The target is the flagellar protein FlbD from Nocardioidaceae: MILLTRLSGSPFVLNSDLIERIDSAPDTIVTLVDGSKYVVSEDMRDVVDAVRRHRAEVIALSEAVQIAAEAVHAPPPPPARERPSLSVVTPDEHRSEVNR

The starting design is a minibinder of 78 residues: SSAEEDAAAARALKAMIALSEAMLREMPDREIEAALLTAQVLLDMLRNGDSERVNRRLGRLTRYVERVKAAFERARRQ

Modelled complex:
Amino acid sequence: MILLTRLSGSPFVLNSDLIERIDSAPDTIVTLVDGSKYVVSEDMRDVVDAVRRHRAEVIALSEAVQIAAEAVHAPPPPPARERPSLSVVTPDEHRSEVNR
Amino acid sequence: SSAEEDAAAARALKAMIALSEAMLREMPDREIEAALLTAQVLLDMLRNGDSERVNRRLGRLTRYVERVKAAFERARRQ
């Protein structure tokens, strides 16, 4: 999804995967694969750059998710046992350390 | 902008729409389709009270439509 601006100044979000073509005439017109057309205030180069940045971000995020998914095969590290100076299993800080 | 200026802008936009539609009935042309769409968007903005944005863009669109009309008329004569 990329953020674009109508000539009115109203923002909208567009699925950039649906863009068929971009024209400059004289304002930028974004045509979707279903024939829908949007006249936007961004220059044609700015729209191309936004699509490029979005694709780059999707690729980077996809790699990060893949790395995290591969880490799932290792058992999660046990939670650090927080041993407060307390001495009990139940969270009790006053005696066996009371608290609330 | 005054009511008089808005009325003049609306008349200009409506004239460009009518011209563009007439040219498209004779032959398809992507530049004419683009001019038609932009004029429709600006007319809608004007009707919603956005005179300043419309006025900033109206001159540029008018010159574009004049250029497209001239190219259209040359193509017809061939």

The site on FlbD combines strand residues (Gly9, Arg21, Asp23, Ile29, Thr31, Lys37, Val39) with loop residues (Leu7, Ser8, Ala25, Pro26, Asp27), and the binder meets it with helices 2 and 3. All structures and binding effects here are inferred by computation, and none is measured. Each mutant is made from, and compared with, the best design so far, called the current lead.

## Mutant 1: positions 14, 34 and 48

What happens when the starting binder takes Lys14→Arg, Ala34→His and Asn48→Asp together?

Prediction: Computed binding goes up, and all three replacements enter the current lead. On helix 2, Ala34 only grazes target Ala25 and Ile29, whereas histidine rests against both, reaches target Asp23 and hydrogen-bonds to target Lys37. Binder Leu61 also gains contact with target Pro26. Positions 14 and 48 make no lasting target contact, so histidine is the likeliest contributor, though this mutant does not isolate it.

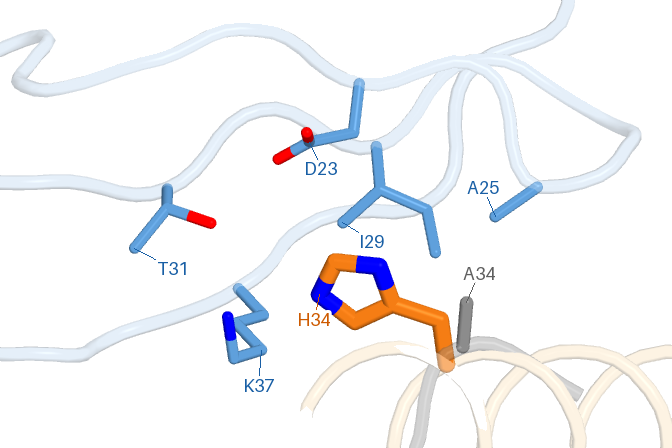
Ala34→His beside target Asp23, Ala25, Ile29 and Lys37, with the old side chain gray, the new one orange and target residues blue. Each close-up shows one of several predicted models, with close polar atoms joined by dashes; the text goes by what most predictions agree on, which may be fewer bonds.

## Mutant 2: position 34

How does a small polar side chain fare here, with His34→Ser?

Prediction: The modelled interaction gets weaker, so His34 stays. Serine merely brushes target Ala25 and Ile29 and gives up target Asp23 and Lys37. It appears too short to span this patch.

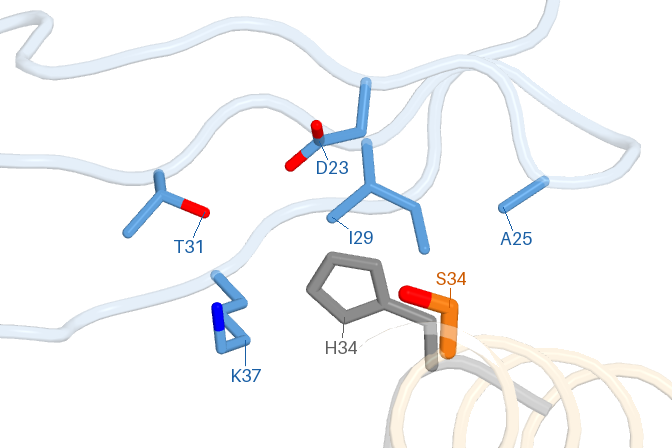
His34→Ser with target Asp23, Ala25, Ile29 and Lys37.

## Mutant 3: position 50

What does Asp50→Ser do in the loop between binder helices 2 and 3?

Prediction: Computed binding goes down sharply, and Asp50 is kept. Aspartate has only marginal contact with target Ser8, yet the mutant cannot be placed reliably on FlbD. The contacts do not explain this; perhaps aspartate helps shape the loop.

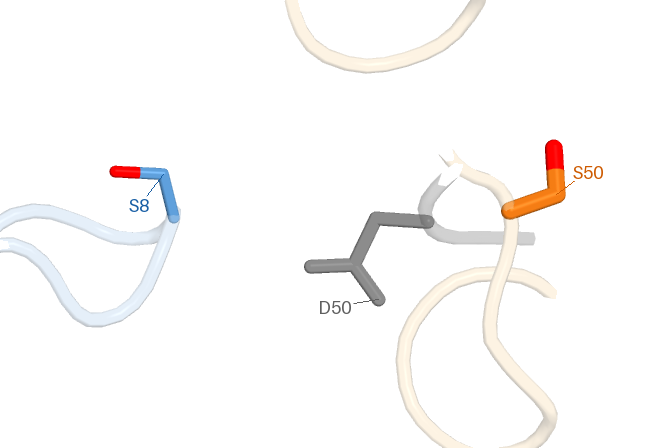
Asp50→Ser, laid onto the earlier design's pose, near target Ser8.

## Mutant 4: positions 30, 57 and 60

What if three binder arginines become neutral, through Arg30→Gln, Arg57→Leu and Arg60→Asn?

Prediction: The set is predicted to be very damaging and is dropped. In the current lead, Arg57 and Arg60 on helix 3 form salt bridges with target Asp27, while Arg30 lies against target Arg21. The mutant has no dependable bound arrangement. Losing the salt bridges is a plausible cause, but the three effects cannot be separated.

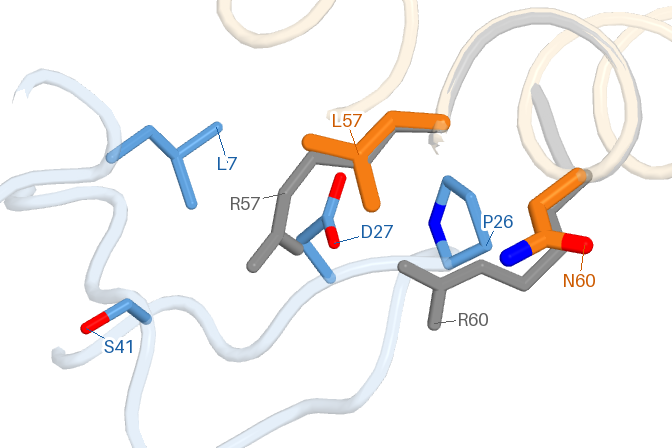
Arg57→Leu and Arg60→Asn, overlaid on the earlier pose, with target Leu7, Pro26 and Asp27.

## Mutant 5: position 64

What follows when Tyr64→Leu swaps an aromatic side chain on helix 3 for an aliphatic one?

Prediction: Predicted affinity falls steeply, so Tyr64 remains. Tyrosine sits against target Ala25 and Pro26, and with leucine the binder's placement becomes uncertain. Aromatic rings often stack well on proline, which may be what leucine cannot supply.

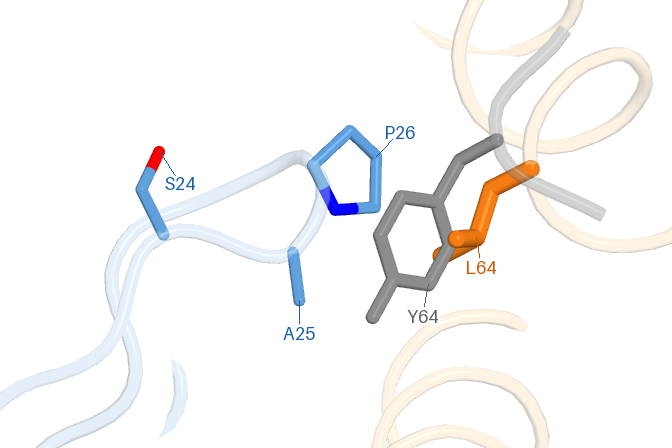
Tyr64→Leu beside target Ser24, Ala25 and Pro26.

## Mutant 6: position 42

And what about the opposite exchange on helix 2, Leu42→Tyr?

Prediction: Predicted affinity rises, and Tyr42 joins the current lead. Leucine hardly reaches target Leu7. Tyrosine settles against it and hydrogen-bonds to target Asp27, while binder Arg53 gains a hydrogen bond to the backbone of target Leu7. A ring tipped with a hydroxyl seems well suited to a spot where a hydrophobic residue neighbours an acid.

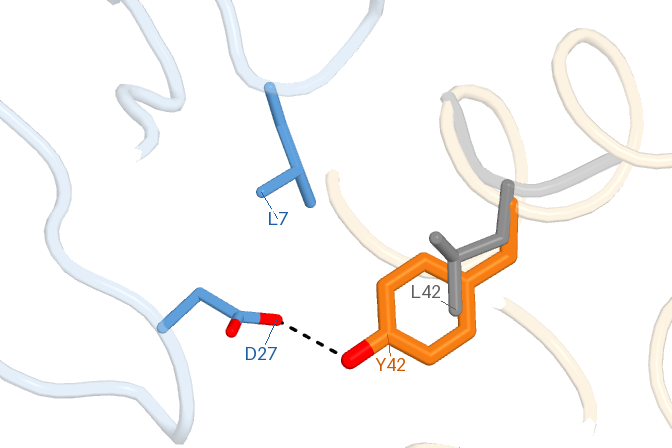
Leu42→Tyr with target Leu7 and Asp27.

## Mutant 7: positions 34, 47 and 64

How does the binder respond to His34→Gln, Arg47→Glu and Tyr64→Phe?

Prediction: Computed binding goes down, and none is kept. Gln34 hydrogen-bonds to target Asp23 but loses target Lys37. Phe64 preserves the contacts with target Ala25 and Pro26, and position 47 has no stable target partner in either form. Binder Arg53 also loses its bond to the backbone of target Leu7. Either lost bond could matter, so no single replacement takes the blame.

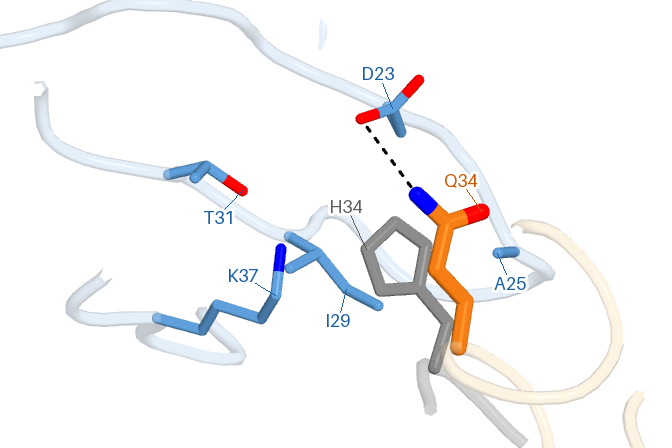
His34→Gln among target Asp23, Ala25, Ile29 and Lys37.

## Mutant 8: position 30

What does Arg30→Gln, on helix 2, do by itself?

Prediction: Predicted affinity is lower, and Arg30 stays. Arginine lies against target Arg21 despite their shared positive charge, while glutamine only skims target Arg21 and Lys37. The lost packing apparently outweighs any relief from repulsion.

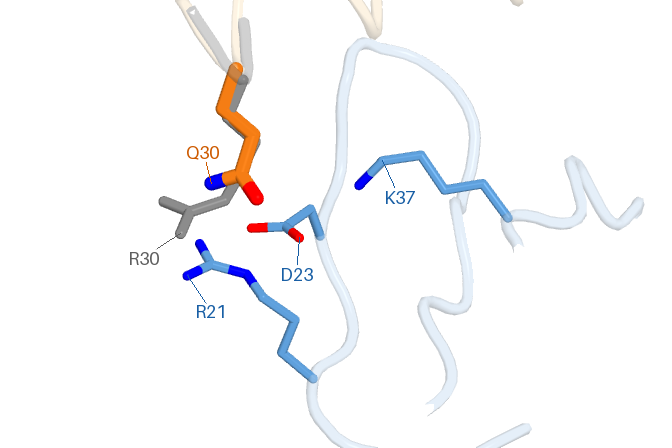
Arg30→Gln near target Arg21, Asp23 and Lys37.

## Mutant 9: position 34

What comes of a long, positive side chain, with His34→Arg?

Prediction: The modelled interaction gets much weaker, so histidine is retained. Arginine forms a salt bridge with target Asp23, and binder Leu37 gains contact with target Ile29. However, the hydrogen bond to target Lys37 disappears, and the new charge sits close to target Arg21. These costs probably exceed what the salt bridge returns.

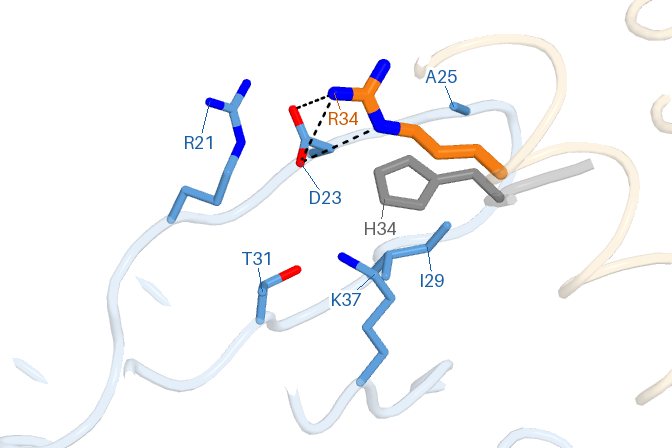
His34→Arg with target Arg21, Asp23, Ile29 and Lys37.

## Mutant 10: positions 37, 42 and 57

Where do the binder replacements Leu37→Lys, Tyr42→Phe and Arg57→His take the design?

Prediction: Predicted affinity is far lower, and the current lead is unchanged. No convincing complex emerges, so only the old contacts offer clues. Binder Leu37 lies against target Lys37 and Val39, where a lysine could be repelled. Phenylalanine lacks the hydroxyl that bonds to target Asp27, and histidine is unlikely to maintain Arg57's salt bridge to that acid. Any of these could contribute.

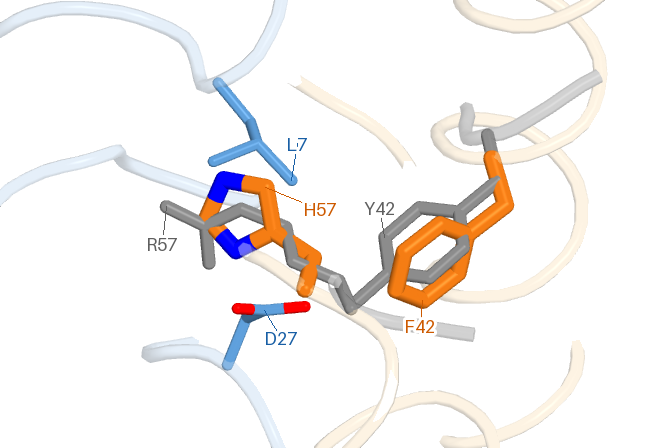
Tyr42→Phe and Arg57→His, placed on the earlier pose, beside target Leu7 and Asp27.

## Mutant 11: position 34

How does a larger ring compare, with His34→Trp?

Prediction: This replacement is predicted to be strongly damaging and is set aside. Tryptophan still covers target Asp23, Ala25 and Ile29, and binder Leu37 picks up target Ile29, but position 34 no longer engages target Lys37. Serine, glutamine and arginine also lose that hydrogen bond, which suggests it is part of histidine's advantage.

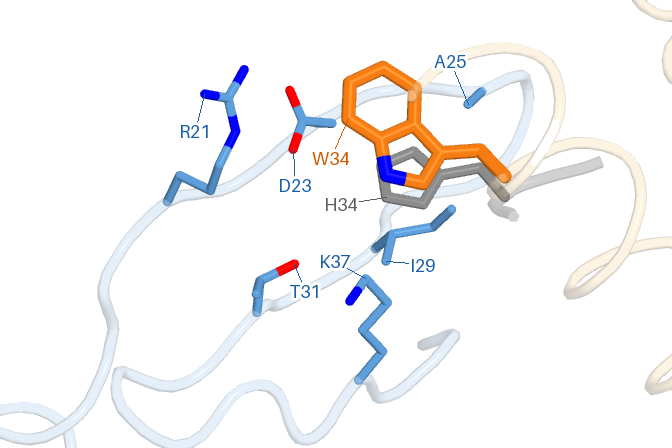
His34→Trp beside target Asp23, Ala25, Ile29 and Lys37.

## Mutant 12: position 61

What is the effect of Leu61→Thr on helix 3?

Prediction: Predicted affinity falls, so Leu61 is kept. Leucine presses against target Pro26, whereas the shorter, more polar threonine makes only glancing contact with target Pro26 and Asp27. Binder Met45 also loses its contact with target Ser8. Looser packing against both target loops is the likely cost.

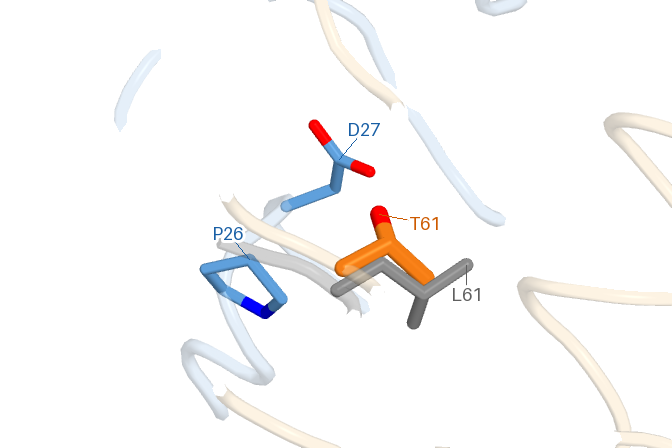
Leu61→Thr near target Pro26 and Asp27.

## Mutant 13: position 64

What happens with a β-branched side chain, as in Tyr64→Ile?

Prediction: Computed binding goes down a long way, and tyrosine stays. Isoleucine keeps contact with target Pro26 but loses target Ala25. Together with the leucine result, this suggests that hydrophobicity alone is insufficient and a broad, flat ring fits this loop better.

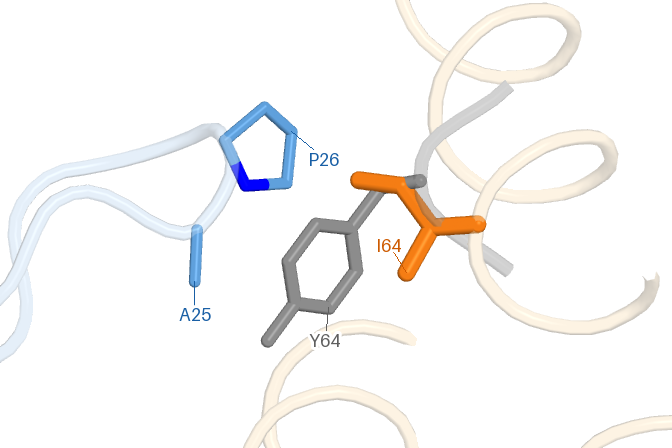
Tyr64→Ile with target Ala25 and Pro26.

## Mutant 14: positions 38, 57 and 64

What if Thr38→Trp and Arg57→Asp accompany Tyr64→Ile?

Prediction: The modelled interaction gets far weaker, and all three are discarded. The mutant finds no reliable position on the target. Thr38, on helix 2, lightly touches target Ala25, Pro26, Asp27, Ile29 and Val39, so tryptophan may be crowded there. Asp57 would face target Asp27 with a like charge in place of a salt bridge. Since Ile64 is already costly alone, the share of the other two is unknown.

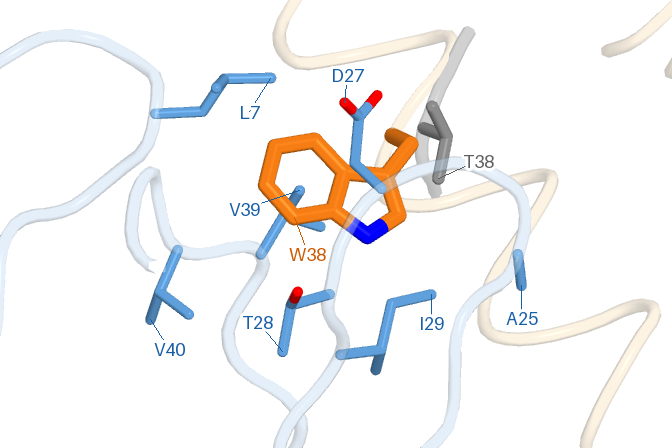
Thr38→Trp, superimposed on the earlier pose, among target Ala25, Asp27, Ile29 and Val39.

## Mutant 15: position 12

What does Ala12→Glu do on helix 1?

Prediction: The replacement is predicted to be advantageous, and Glu12 enters the current lead. Neither alanine nor glutamate makes a persistent target contact, so the contacts leave the gain unexplained. An indirect effect on the binder's helix or overall charge is possible.

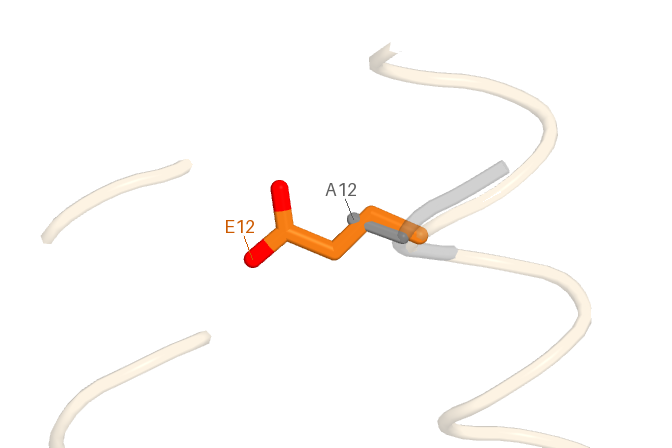
Ala12→Glu, with no target residue close enough to be drawn.

## Mutant 16: position 30

How does a charge reversal, Arg30→Glu, turn out?

Prediction: Predicted affinity is much lower, and Arg30 remains. Glutamate might be expected to attract target Arg21, yet the mutant has no well-defined binding mode. Glutamine also does worse than arginine, so arginine's reach may matter, although that does not explain the larger loss with glutamate.

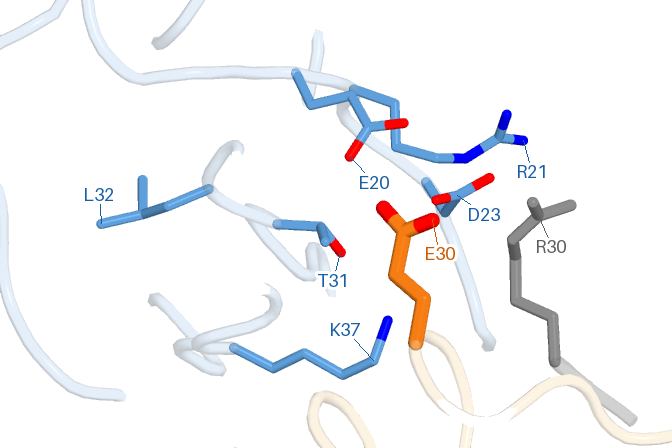
Arg30→Glu, laid onto the earlier pose, near target Glu20, Arg21, Asp23 and Lys37.

## Mutant 17: positions 42, 60 and 61

What results from combining Tyr42→Glu, Arg60→Lys and Leu61→Met?

Prediction: Computed binding goes down greatly, and the current lead stands. The mutant cannot be positioned with confidence. Glu42 would put a negative charge where tyrosine hydrogen-bonds to target Asp27. Lysine keeps Arg60's charge but may not engage both that acid and the backbone of target Pro26, and methionine could alter Leu61's fit against that proline. Their separate effects are unresolved.

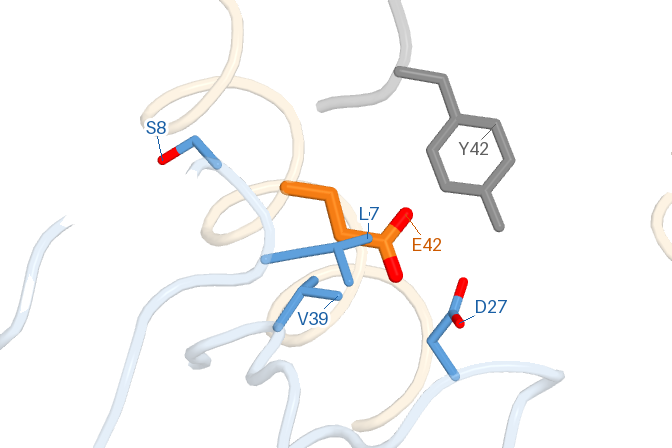
Tyr42→Glu, overlaid on the earlier pose, with target Leu7, Ser8, Asp27 and Val39.

## What FlbD wants from a binder

The best design overall is: SSAEEDAAAARELRAMIALSEAMLREMPDREIEHALLTAQVYLDMLRDGDSERVNRRLGRLTRYVERVKAAFERARRQ

It carries Ala12→Glu, Lys14→Arg, Ala34→His, Leu42→Tyr and Asn48→Asp. Its predicted affinity is far higher than that of the starting design, and its interface is modelled with confidence.

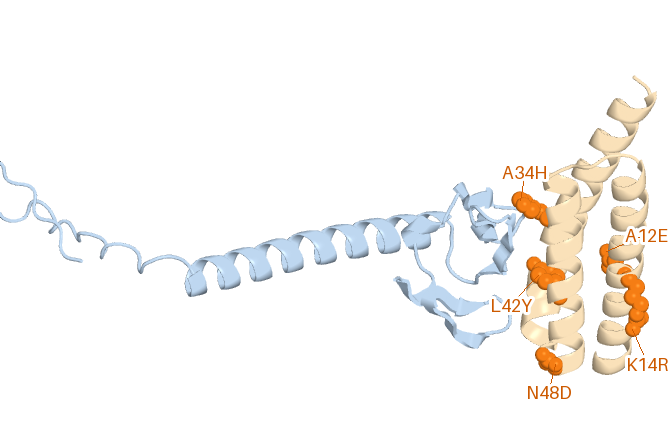
The whole final complex, with the target pale blue, the binder pale orange and side chains that differ from the start as orange spheres.

On binder helix 2, the predictions favor rings that both pack and hydrogen-bond: histidine at 34, reaching target Lys37, and tyrosine at 42, spanning target Leu7 and Asp27. They also favor arginine at 30, despite the like charge of target Arg21. Binder Leu37, Val41 and Met45 supply hydrophobic contact around target Val39 and Leu7, though none is varied alone.

On helix 3, they favor an aromatic ring at 64 and leucine at 61, both against target Pro26. Binder Arg57 and Arg60 pair with target Asp27, although their importance is inferred only from combined replacements, and binder Arg53 bonds to the backbone of target Leu7 and Ser8. Outside the main contacts, Asp50 and Glu12 are preferred in the binder for reasons that remain unclear.

The predictions argue against serine, arginine or tryptophan at binder position 34, leucine or isoleucine at 64, threonine at 61, and glutamine or glutamate at 30. Acids facing target Asp27 also look unfavorable, though they appear only alongside other replacements. At this site, an opposite charge nearby is not enough to recommend a replacement that sacrifices existing packing or hydrogen bonds.